# Mutations in an antibody Fv against NERD

The target was zinc finger CCCH domain-containing protein 19 (NERD) from Arabidopsis thaliana.

Target sequence: SDETMEWASKELLDLVVHMRRGDRSFLPMLEVQTLLLAYIKRYNLRDPRRKSQVICDSRLQNLFGKSHVGHFEMLNLLDSHFLK

Starting heavy chain (HC) and light chain (LC), each numbered sequentially: VH: QVQLVESGGGVVQPGRSLRLSCTASGFTFNNYDMHWVRQAPGKGLEWVASISYDGRDKVYADSVKGRFTISRDNSKNILFLQMDSLRLEDTAVYYCARDDWAESFDYWGQGTLVTFSS VL: DIQMTQSPSSVSASVGDRVTITCRASQGIYAWLAWYQQKPGKAPKLLIYDASSLQSGVPSRFSGSGSGSDFTLTISSLQPEDFATYYCQQTSWFPYTFGGGTKVEHK

A model of the two together, with the target as the first chain:
């Protein structure tokens, strides 16, 4: 009912809710960053050959708009998903 | 055999510049993000800077931002650290390290020492 | 930034002792933690990654445990070559921060 009051984009909240079993409470950037990395590890999304890259699943592709992202690139893109 | 060899350290005067190099061999250099870590004599480890595999993204510790520039030449397998406006607090052994995708720094060079003359 | 608090700063121990070193992160970092061993005049050597995974070639007397924000490195039976300084490092986000180190020295 108060979707326009959310602290993050729908794509980021989808990730957060998934990882926190439904909890959509605000997380500061550093906690979101560590949660994102935990997601990547849980679903084994790291590229085994290019040790700097993530192979995005459908959720990360929705979040980042790419099929592959680098570690630094992912961090840069994450900022735009934080809302007022 | 993975090897990282730093060079370019030495004795300098404050305010001067140095360029450190780290030559990589034994692995596909441009598949890896790379880092510089320093250690002041008798002190702990301090991360200094990181650079993405393709050289496009760079991150610096607050203590060196604006003075140090990390770069890489993937055609020659060399990582660089350009250190400008050097201060006495920059005295340290400087290590380069390979990133195994944010799980660890799995290989380190032997380090190169930066000190100051009086 | 994620700060890493390592304790104790030093420990005096004898060969054969069980040594435990702890490391606490200022926020949850799941299992994104590495442990390094450093001997005087040498570069750090990776011992443990992912909080508990033993790096290839590291003796099994070294083990890591913990998740979230509290982590432990254990040396089950200290050997003469284990006198060194040990560092934890969080690997979850930039800047990659290290603990202050724990010097394990001969009693």
């Amino acid at each position: 009912s108060d979707e326009t009051m959310e602290w993050a984009s729908k794509e980021l909240l989808d990730l957060v809710v998934h990882m926190r079993r439904g909890d959509r409470s605000f997380l500061p950037m550093l906690e979101v960053q560590t949660l994102l990395l935990a997601y990547i590890k849980r679903y084994n999304l790291r590229d085994p050959r290019r040790k700097s890259q993530v192979i995005c699943d459908s959720r990360l592709q929705n979040l980042f708009g790419k099929s592959h992202v680098g570690h630094f690139e992912m961090l840069n893109l994450l900022d735009s998903h934080f809302l007022k | 055999q993975v090897q990282l060899v730093e060079s370019g350290g030495g004795v300098v005067q404050p305010g001067r510049s140095l360029r450190l190099s780290c030559t990589a061999s034994g692995f596909t250099f441009n598949n890896y993000d790379m880092h510089w870590v320093r250690q002041a004599p008798g002190k702990g480890l301090e991360w200094v800077a990181s650079i993405s595999y393709d050289g496009r993204d760079k991150v610096y510790a607050d203590s060196v931002k604006g003075r140090f520039t990390i770069s890489r030449d993937n055609s020659k397998n060399i990582l660089f650290l350009q250190m400008d406006s050097l201060r006495l607090e920059d005295t340290a052994v400087y290590y380069c390290a390979r990133d195994d995708w944010a799980e660890s720094f799995d290989y380190w060079g032997q380090g190169t020492l930066v000190t100051f003359s009086s | 930034d994620i700060q890493m608090t390592q304790s104790p700063s030093s420990v005096s121990a004898s060969v054969g002792d069980r040594v435990t070193i702890t490391c606490r992160a200022s926020q949850g970092i799941y299992a994104w933690l590495a442990w390094y061993q450093q001997k005087p005049g040498k570069a750090p050597k990776l011992l443990i990654y992912d909080a508990s995974s033993l790096q290839s070639g590291v003796p099994s007397r070294f083990s890591g445990s913990g998740s979230g924000s509290d982590f432990t490195l254990t040396i089950s039976s200290l050997q003469p070559e284990d006198f060194a300084t040990y560092y934890c490092q969080q690997t979850s986000w930039f800047p990659y921060t290290f603990g202050g180190g724990t010097k394990v020295e001969h009693k």

All structures and binding effects were computed rather than measured, and could be mistaken.

Mutant 1. LC G28Y replaced a CDR-L1 glycine that grazed target T34. The mutant was predicted to bind comparably to the starting design, which remained the current lead. The tyrosine also only grazed T34, suggesting that its ring found little to engage.

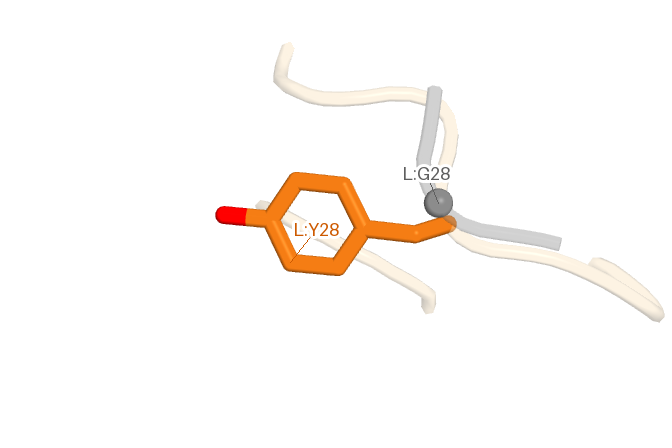
LC G28Y, with the old residue gray and the new one orange; target residues, blue in other close-ups, are too distant to appear. Throughout, dashed lines are the polar contacts of just the one model drawn; the text counts only contacts that most of the models share.

Mutant 2. HC S52V altered a CDR-H2 serine that lay against target F72. The computed outcome was a large loss of binding. No reliable complex emerged, so the cause was uncertain, but a branched side chain may have crowded F72.

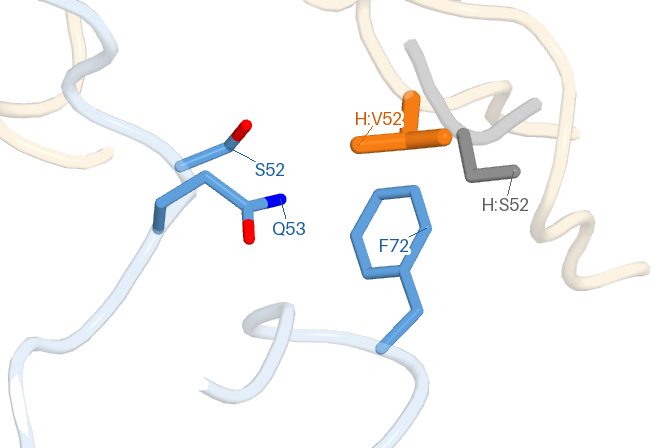
HC S52V with target S52, Q53 and F72.

Mutant 3. LC W93F shrank a CDR-L3 tryptophan that touched target L30, Q33 and L75 and hydrogen-bonded to Q33. It left predicted affinity about the same and was not kept. Phenylalanine still touched L30 and Q33, so the hydrogen bond and the L75 contact appeared dispensable.

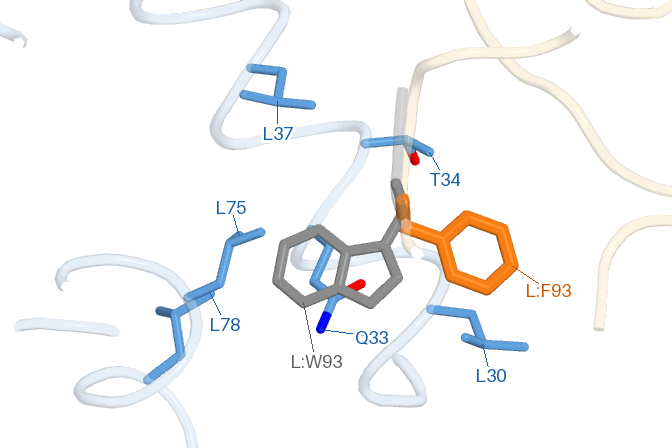
LC W93F with target L30, Q33, T34, L37, L75 and L78.

Mutant 4. LC W93Y exchanged the same tryptophan for tyrosine. The prediction was a slight gain, and this mutant became the current lead. Tyrosine likewise gave up L75 and the Q33 hydrogen bond, but touched target M29 as well as L30 and Q33. That extra reach along the helix may have helped.

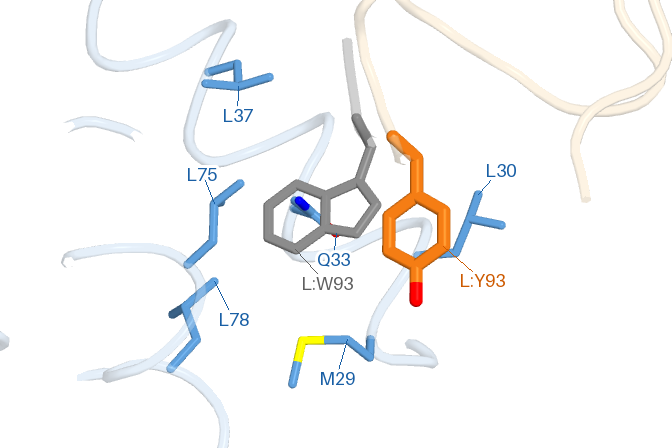
LC W93Y among target residues including M29, L30 and Q33.

Mutant 5. HC Y53H replaced a CDR-H2 tyrosine resting on target S52. Modelled affinity declined from that of the current lead. Histidine kept the contact and hydrogen-bonded to target Q53, while HC W101 lost a backbone hydrogen bond to target K51. These mixed changes did not clearly explain the decline.

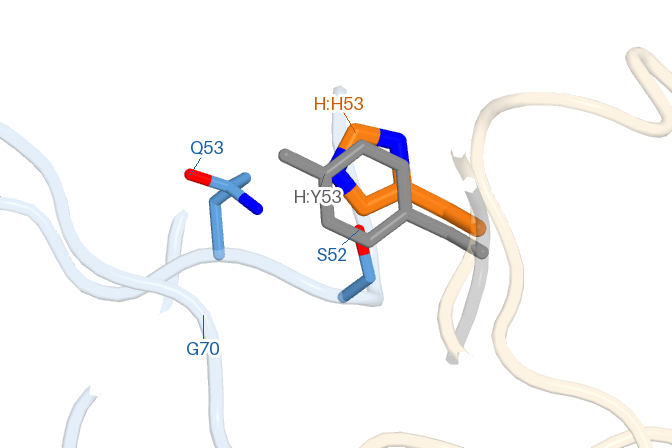
HC Y53H with target S52, Q53 and G70.

Mutant 6. HC N31T changed a CDR-H1 asparagine that touched target R50 and hydrogen-bonded to the backbone of target R49. The mutant was a weaker predicted binder than the current lead. Threonine preserved the main-chain bonds to target K51 and S52 but lost both other contacts, probably loosening the hold on this loop.

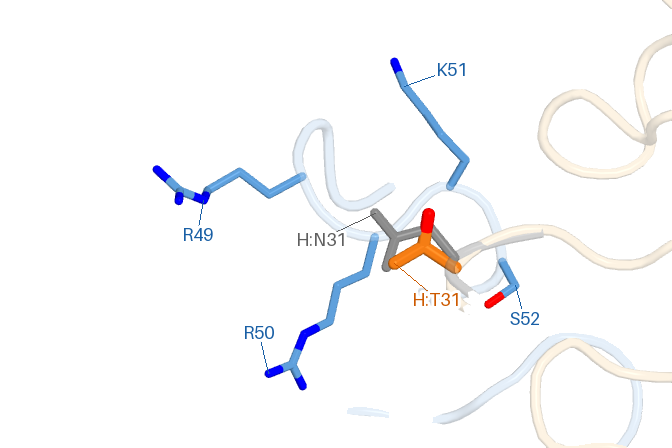
HC N31T with target R49, R50, K51 and S52.

Mutant 7. LC Y96Q replaced a CDR-L3 tyrosine in marginal contact with target H71. The result was a slight predicted loss of binding. Glutamine made no persistent contact, and HC W101 shifted from target L37 and I40 toward D47 and P48. The tyrosine may have supported the interface indirectly.

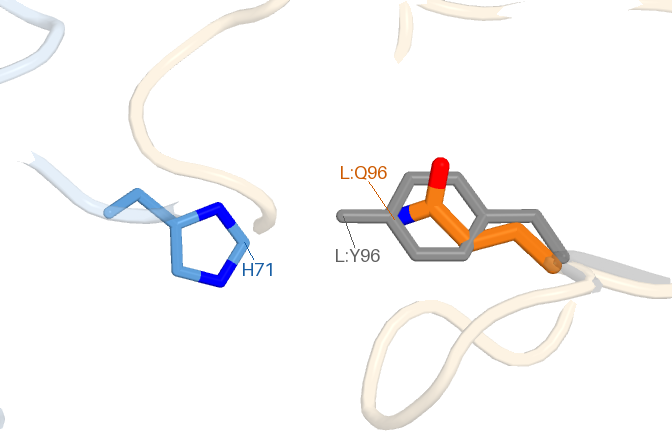
LC Y96Q with target H71.

Mutant 8. HC N31D put a negative charge in place of the asparagine beside target R49 and R50. It strengthened predicted binding, giving a new current lead. Aspartate lost the hydrogen bond to R49 but kept its main-chain bonds and formed a salt bridge with R50. Its charge probably suited this basic loop.

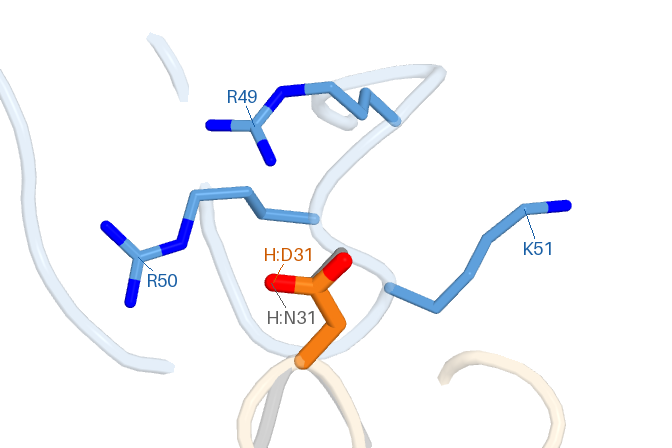
HC N31D with target R49, R50 and K51.

Mutant 9. LC D50Y removed a CDR-L2 aspartate that formed a salt bridge with target K41. The binding prediction was a loss. Tyrosine still lay against K41 but could not balance its charge, the likely cause. The salt bridge from HC D100 to target K51 also disappeared.

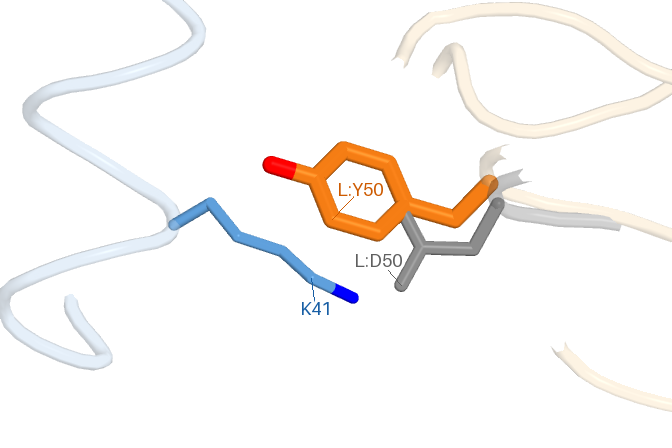
LC D50Y with target K41.

Mutant 10. HC D31F and HC D57L together replaced two aspartates, the first paired with target R50, the second touching target F72 and hydrogen-bonding to N76. Computed affinity showed no real departure from the current lead, and neither mutation was kept. Phenylalanine lay against target R49 and R50, and leucine against F72 and E73. New packing may have offset the lost polar bonds, but the two effects could not be separated.

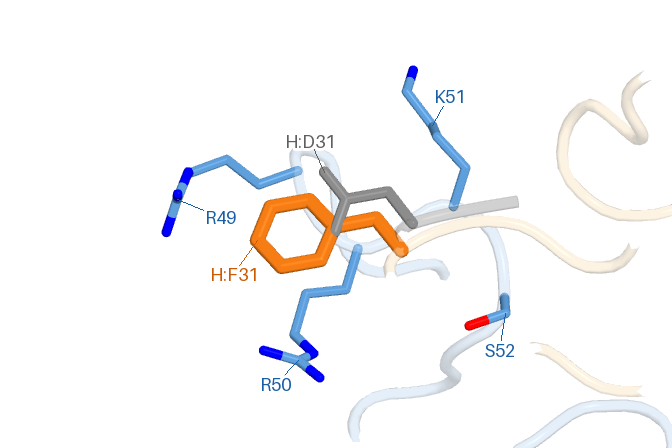
HC D31F with target R49, R50, K51 and S52.

Mutant 11. HC E103D shortened a CDR-H3 glutamate paired with target R46, while LC A31S changed a CDR-L1 alanine that grazed target K41. The double mutant was a stronger predicted binder and became the current lead. Aspartate formed salt bridges with both K41 and R46, serine still only grazed K41, and the HC W101 backbone gained a hydrogen bond to R46. The added polar bonds plausibly helped, though neither mutation was tested alone.

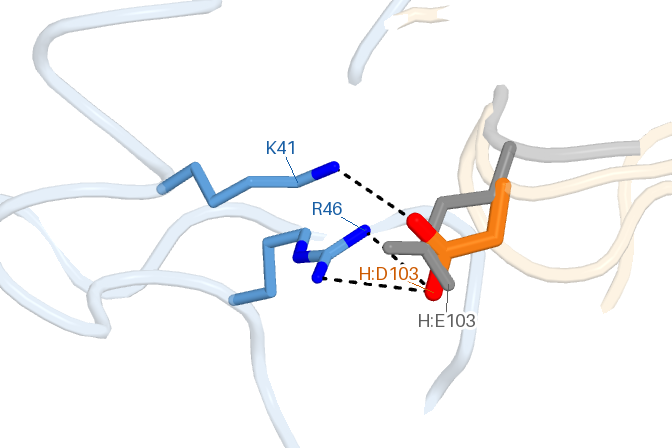
HC E103D with target K41 and R46.

Mutant 12. LC S92L enlarged a CDR-L3 serine that touched target T34. The modelled outcome was no real change in binding, so serine stayed. Leucine reached target L37 instead, and LC Y93 gained hydrogen bonds, but HC D103 lost its bridge to target K41. Gains and losses may have cancelled.

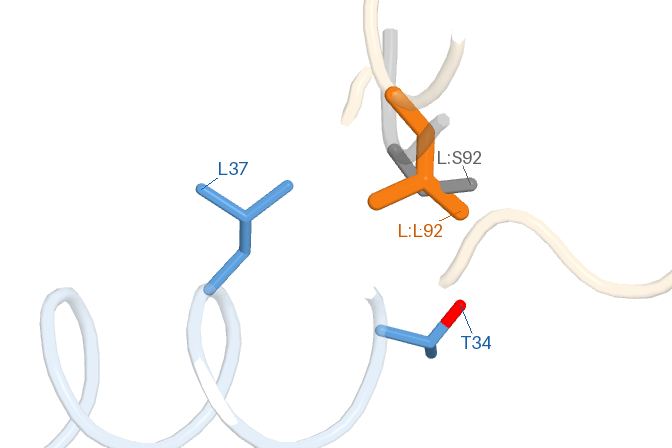
LC S92L with target T34 and L37.

Mutant 13. HC D99E lengthened a CDR-H3 aspartate that scarcely reached target K51. It made predicted binding far weaker. The complex could not be modelled with confidence, and so slight an original contact did not explain the loss. The longer side chain perhaps disturbed the loop carrying HC W101.

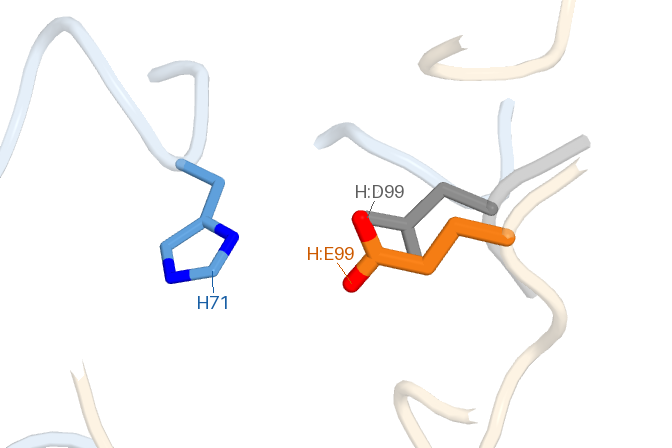
HC D99E with target H71.

Mutant 14. HC S52F put an aromatic ring in place of the serine against target F72. The prediction was a large loss of binding. As with valine, no dependable binding arrangement was found, consistent with a site too tight for larger hydrophobic groups.

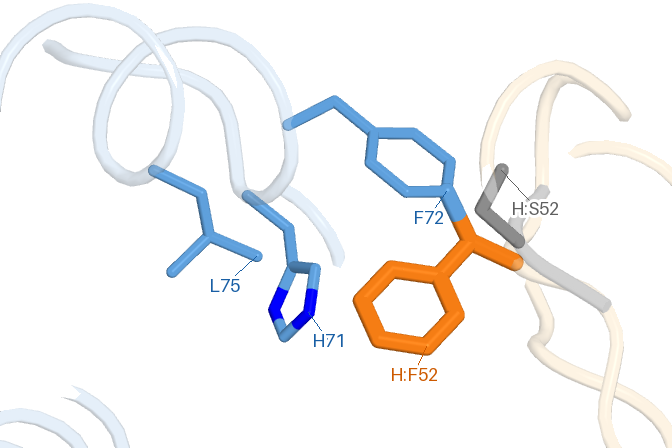
HC S52F with target H71, F72 and L75, the previous binder superimposed on the new pose.

Mutant 15. LC I29H replaced a CDR-L1 isoleucine that only brushed target T34. Predicted affinity fell below that of the current lead. Histidine made no lasting contact, and the salt bridges from HC D100 to target K51 and HC D103 to target K41 were lost. Isoleucine may have mattered by shaping its own loop.

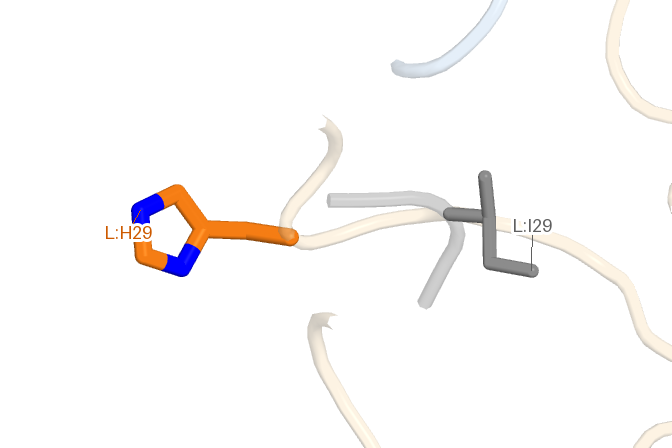
LC I29H, the previous binder superimposed on the new pose, with no target residue near enough to show.

Mutant 16. LC S92N placed an amide where serine touched target T34. The mutant was predicted to bind slightly more strongly and became the current lead. Asparagine kept the contact and added a hydrogen bond to T34, a plausible source of the small gain. LC W32 also reached target R46.

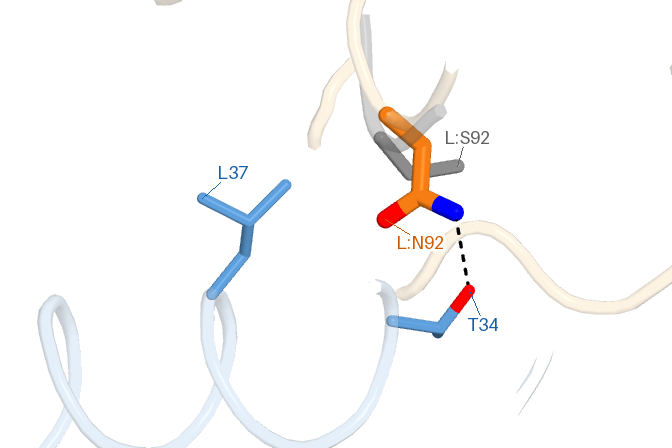
LC S92N with target T34 and L37.

Mutant 17. HC W101T removed the CDR-H3 tryptophan that contacted target L37, I40, R46, K51 through V54, and H71. The computed result was a large loss of binding. No trustworthy complex was obtained, presumably because threonine could not fill the space the indole ring had occupied.

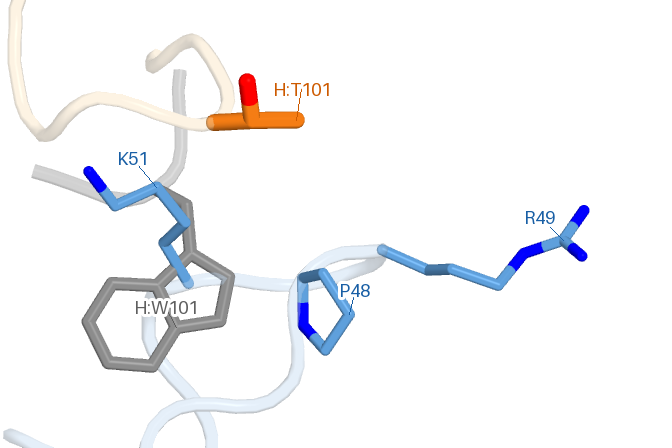
HC W101T with target P48, R49 and K51, the previous binder superimposed on the new pose.

Mutant 18. HC S50D changed another CDR-H2 serine lying against target F72. It sharply weakened predicted binding. The Fv could not be placed reliably on the target. Burying a carboxylate beside a phenyl ring would probably be costly, since the charge must shed water.

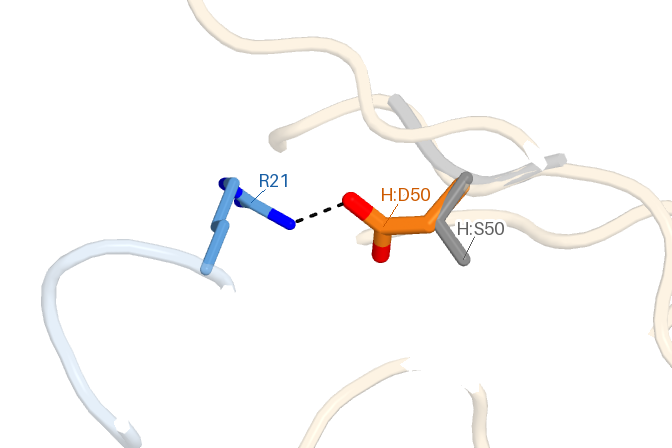
HC S50D with target R21, the previous binder superimposed on the new pose.

Mutant 19. HC S50A removed the hydroxyl from that same serine. The binding prediction was a gain, and the mutation was kept. Alanine still touched target F72 and no new contact appeared, so the reason was uncertain. A small nonpolar group may simply have suited the ring better.

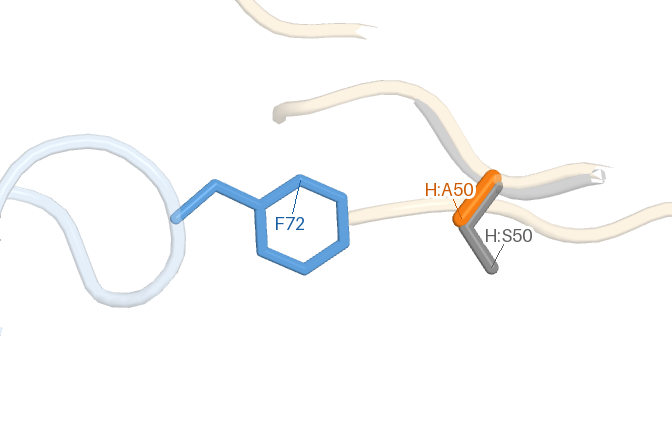
HC S50A with target F72.

The best design was mutant 19, carrying HC N31D, S50A and E103D with LC A31S, S92N and W93Y. It was predicted to bind far better than the start, with a confidently modelled interface.

Final sequence: VH: QVQLVESGGGVVQPGRSLRLSCTASGFTFNDYDMHWVRQAPGKGLEWVAAISYDGRDKVYADSVKGRFTISRDNSKNILFLQMDSLRLEDTAVYYCARDDWADSFDYWGQGTLVTFSS VL: DIQMTQSPSSVSASVGDRVTITCRASQGIYSWLAWYQQKPGKAPKLLIYDASSLQSGVPSRFSGSGSGSDFTLTISSLQPEDFATYYCQQTNYFPYTFGGGTKVEHK

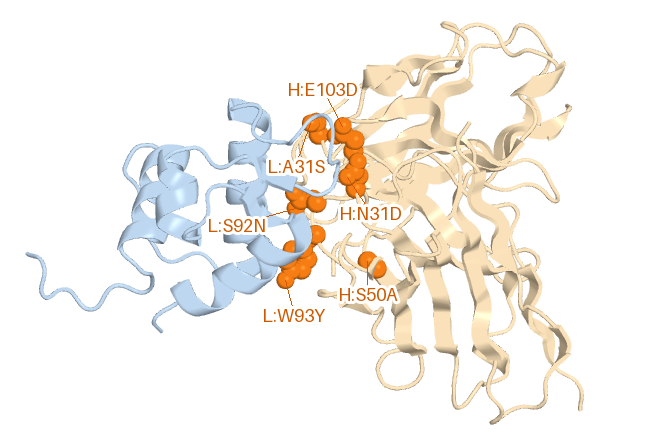
The final complex, with the target pale blue, the binder pale orange and the mutated side chains as orange spheres.

Overall, the predictions favored a large aromatic anchor at HC W101, spanning the target's helices, loop and strand. Around it they favored acidic side chains facing basic ones: in the final model, HC D31 paired with target R49 while touching R50, HC D100 with K51, HC D103 with R46, and LC D50 with K41. Phenylalanine at HC 31 was tolerated, at least alongside HC D57L.

Beside target F72, they favored small residues, alanine at HC 50 and serine at HC 52. Along the helix bearing target L30 and T34, tyrosine at LC 93 and a hydrogen-bonding asparagine at LC 92 offered slight advantages.

The predictions most strongly disfavored bulk at HC 52, negative charge at HC 50, loss of the HC W101 ring and lengthening of HC D99. They also favored retaining HC Y53 and LC D50, avoiding threonine at HC 31, and keeping LC I29 and, more weakly, LC Y96, although those two hardly touched the target.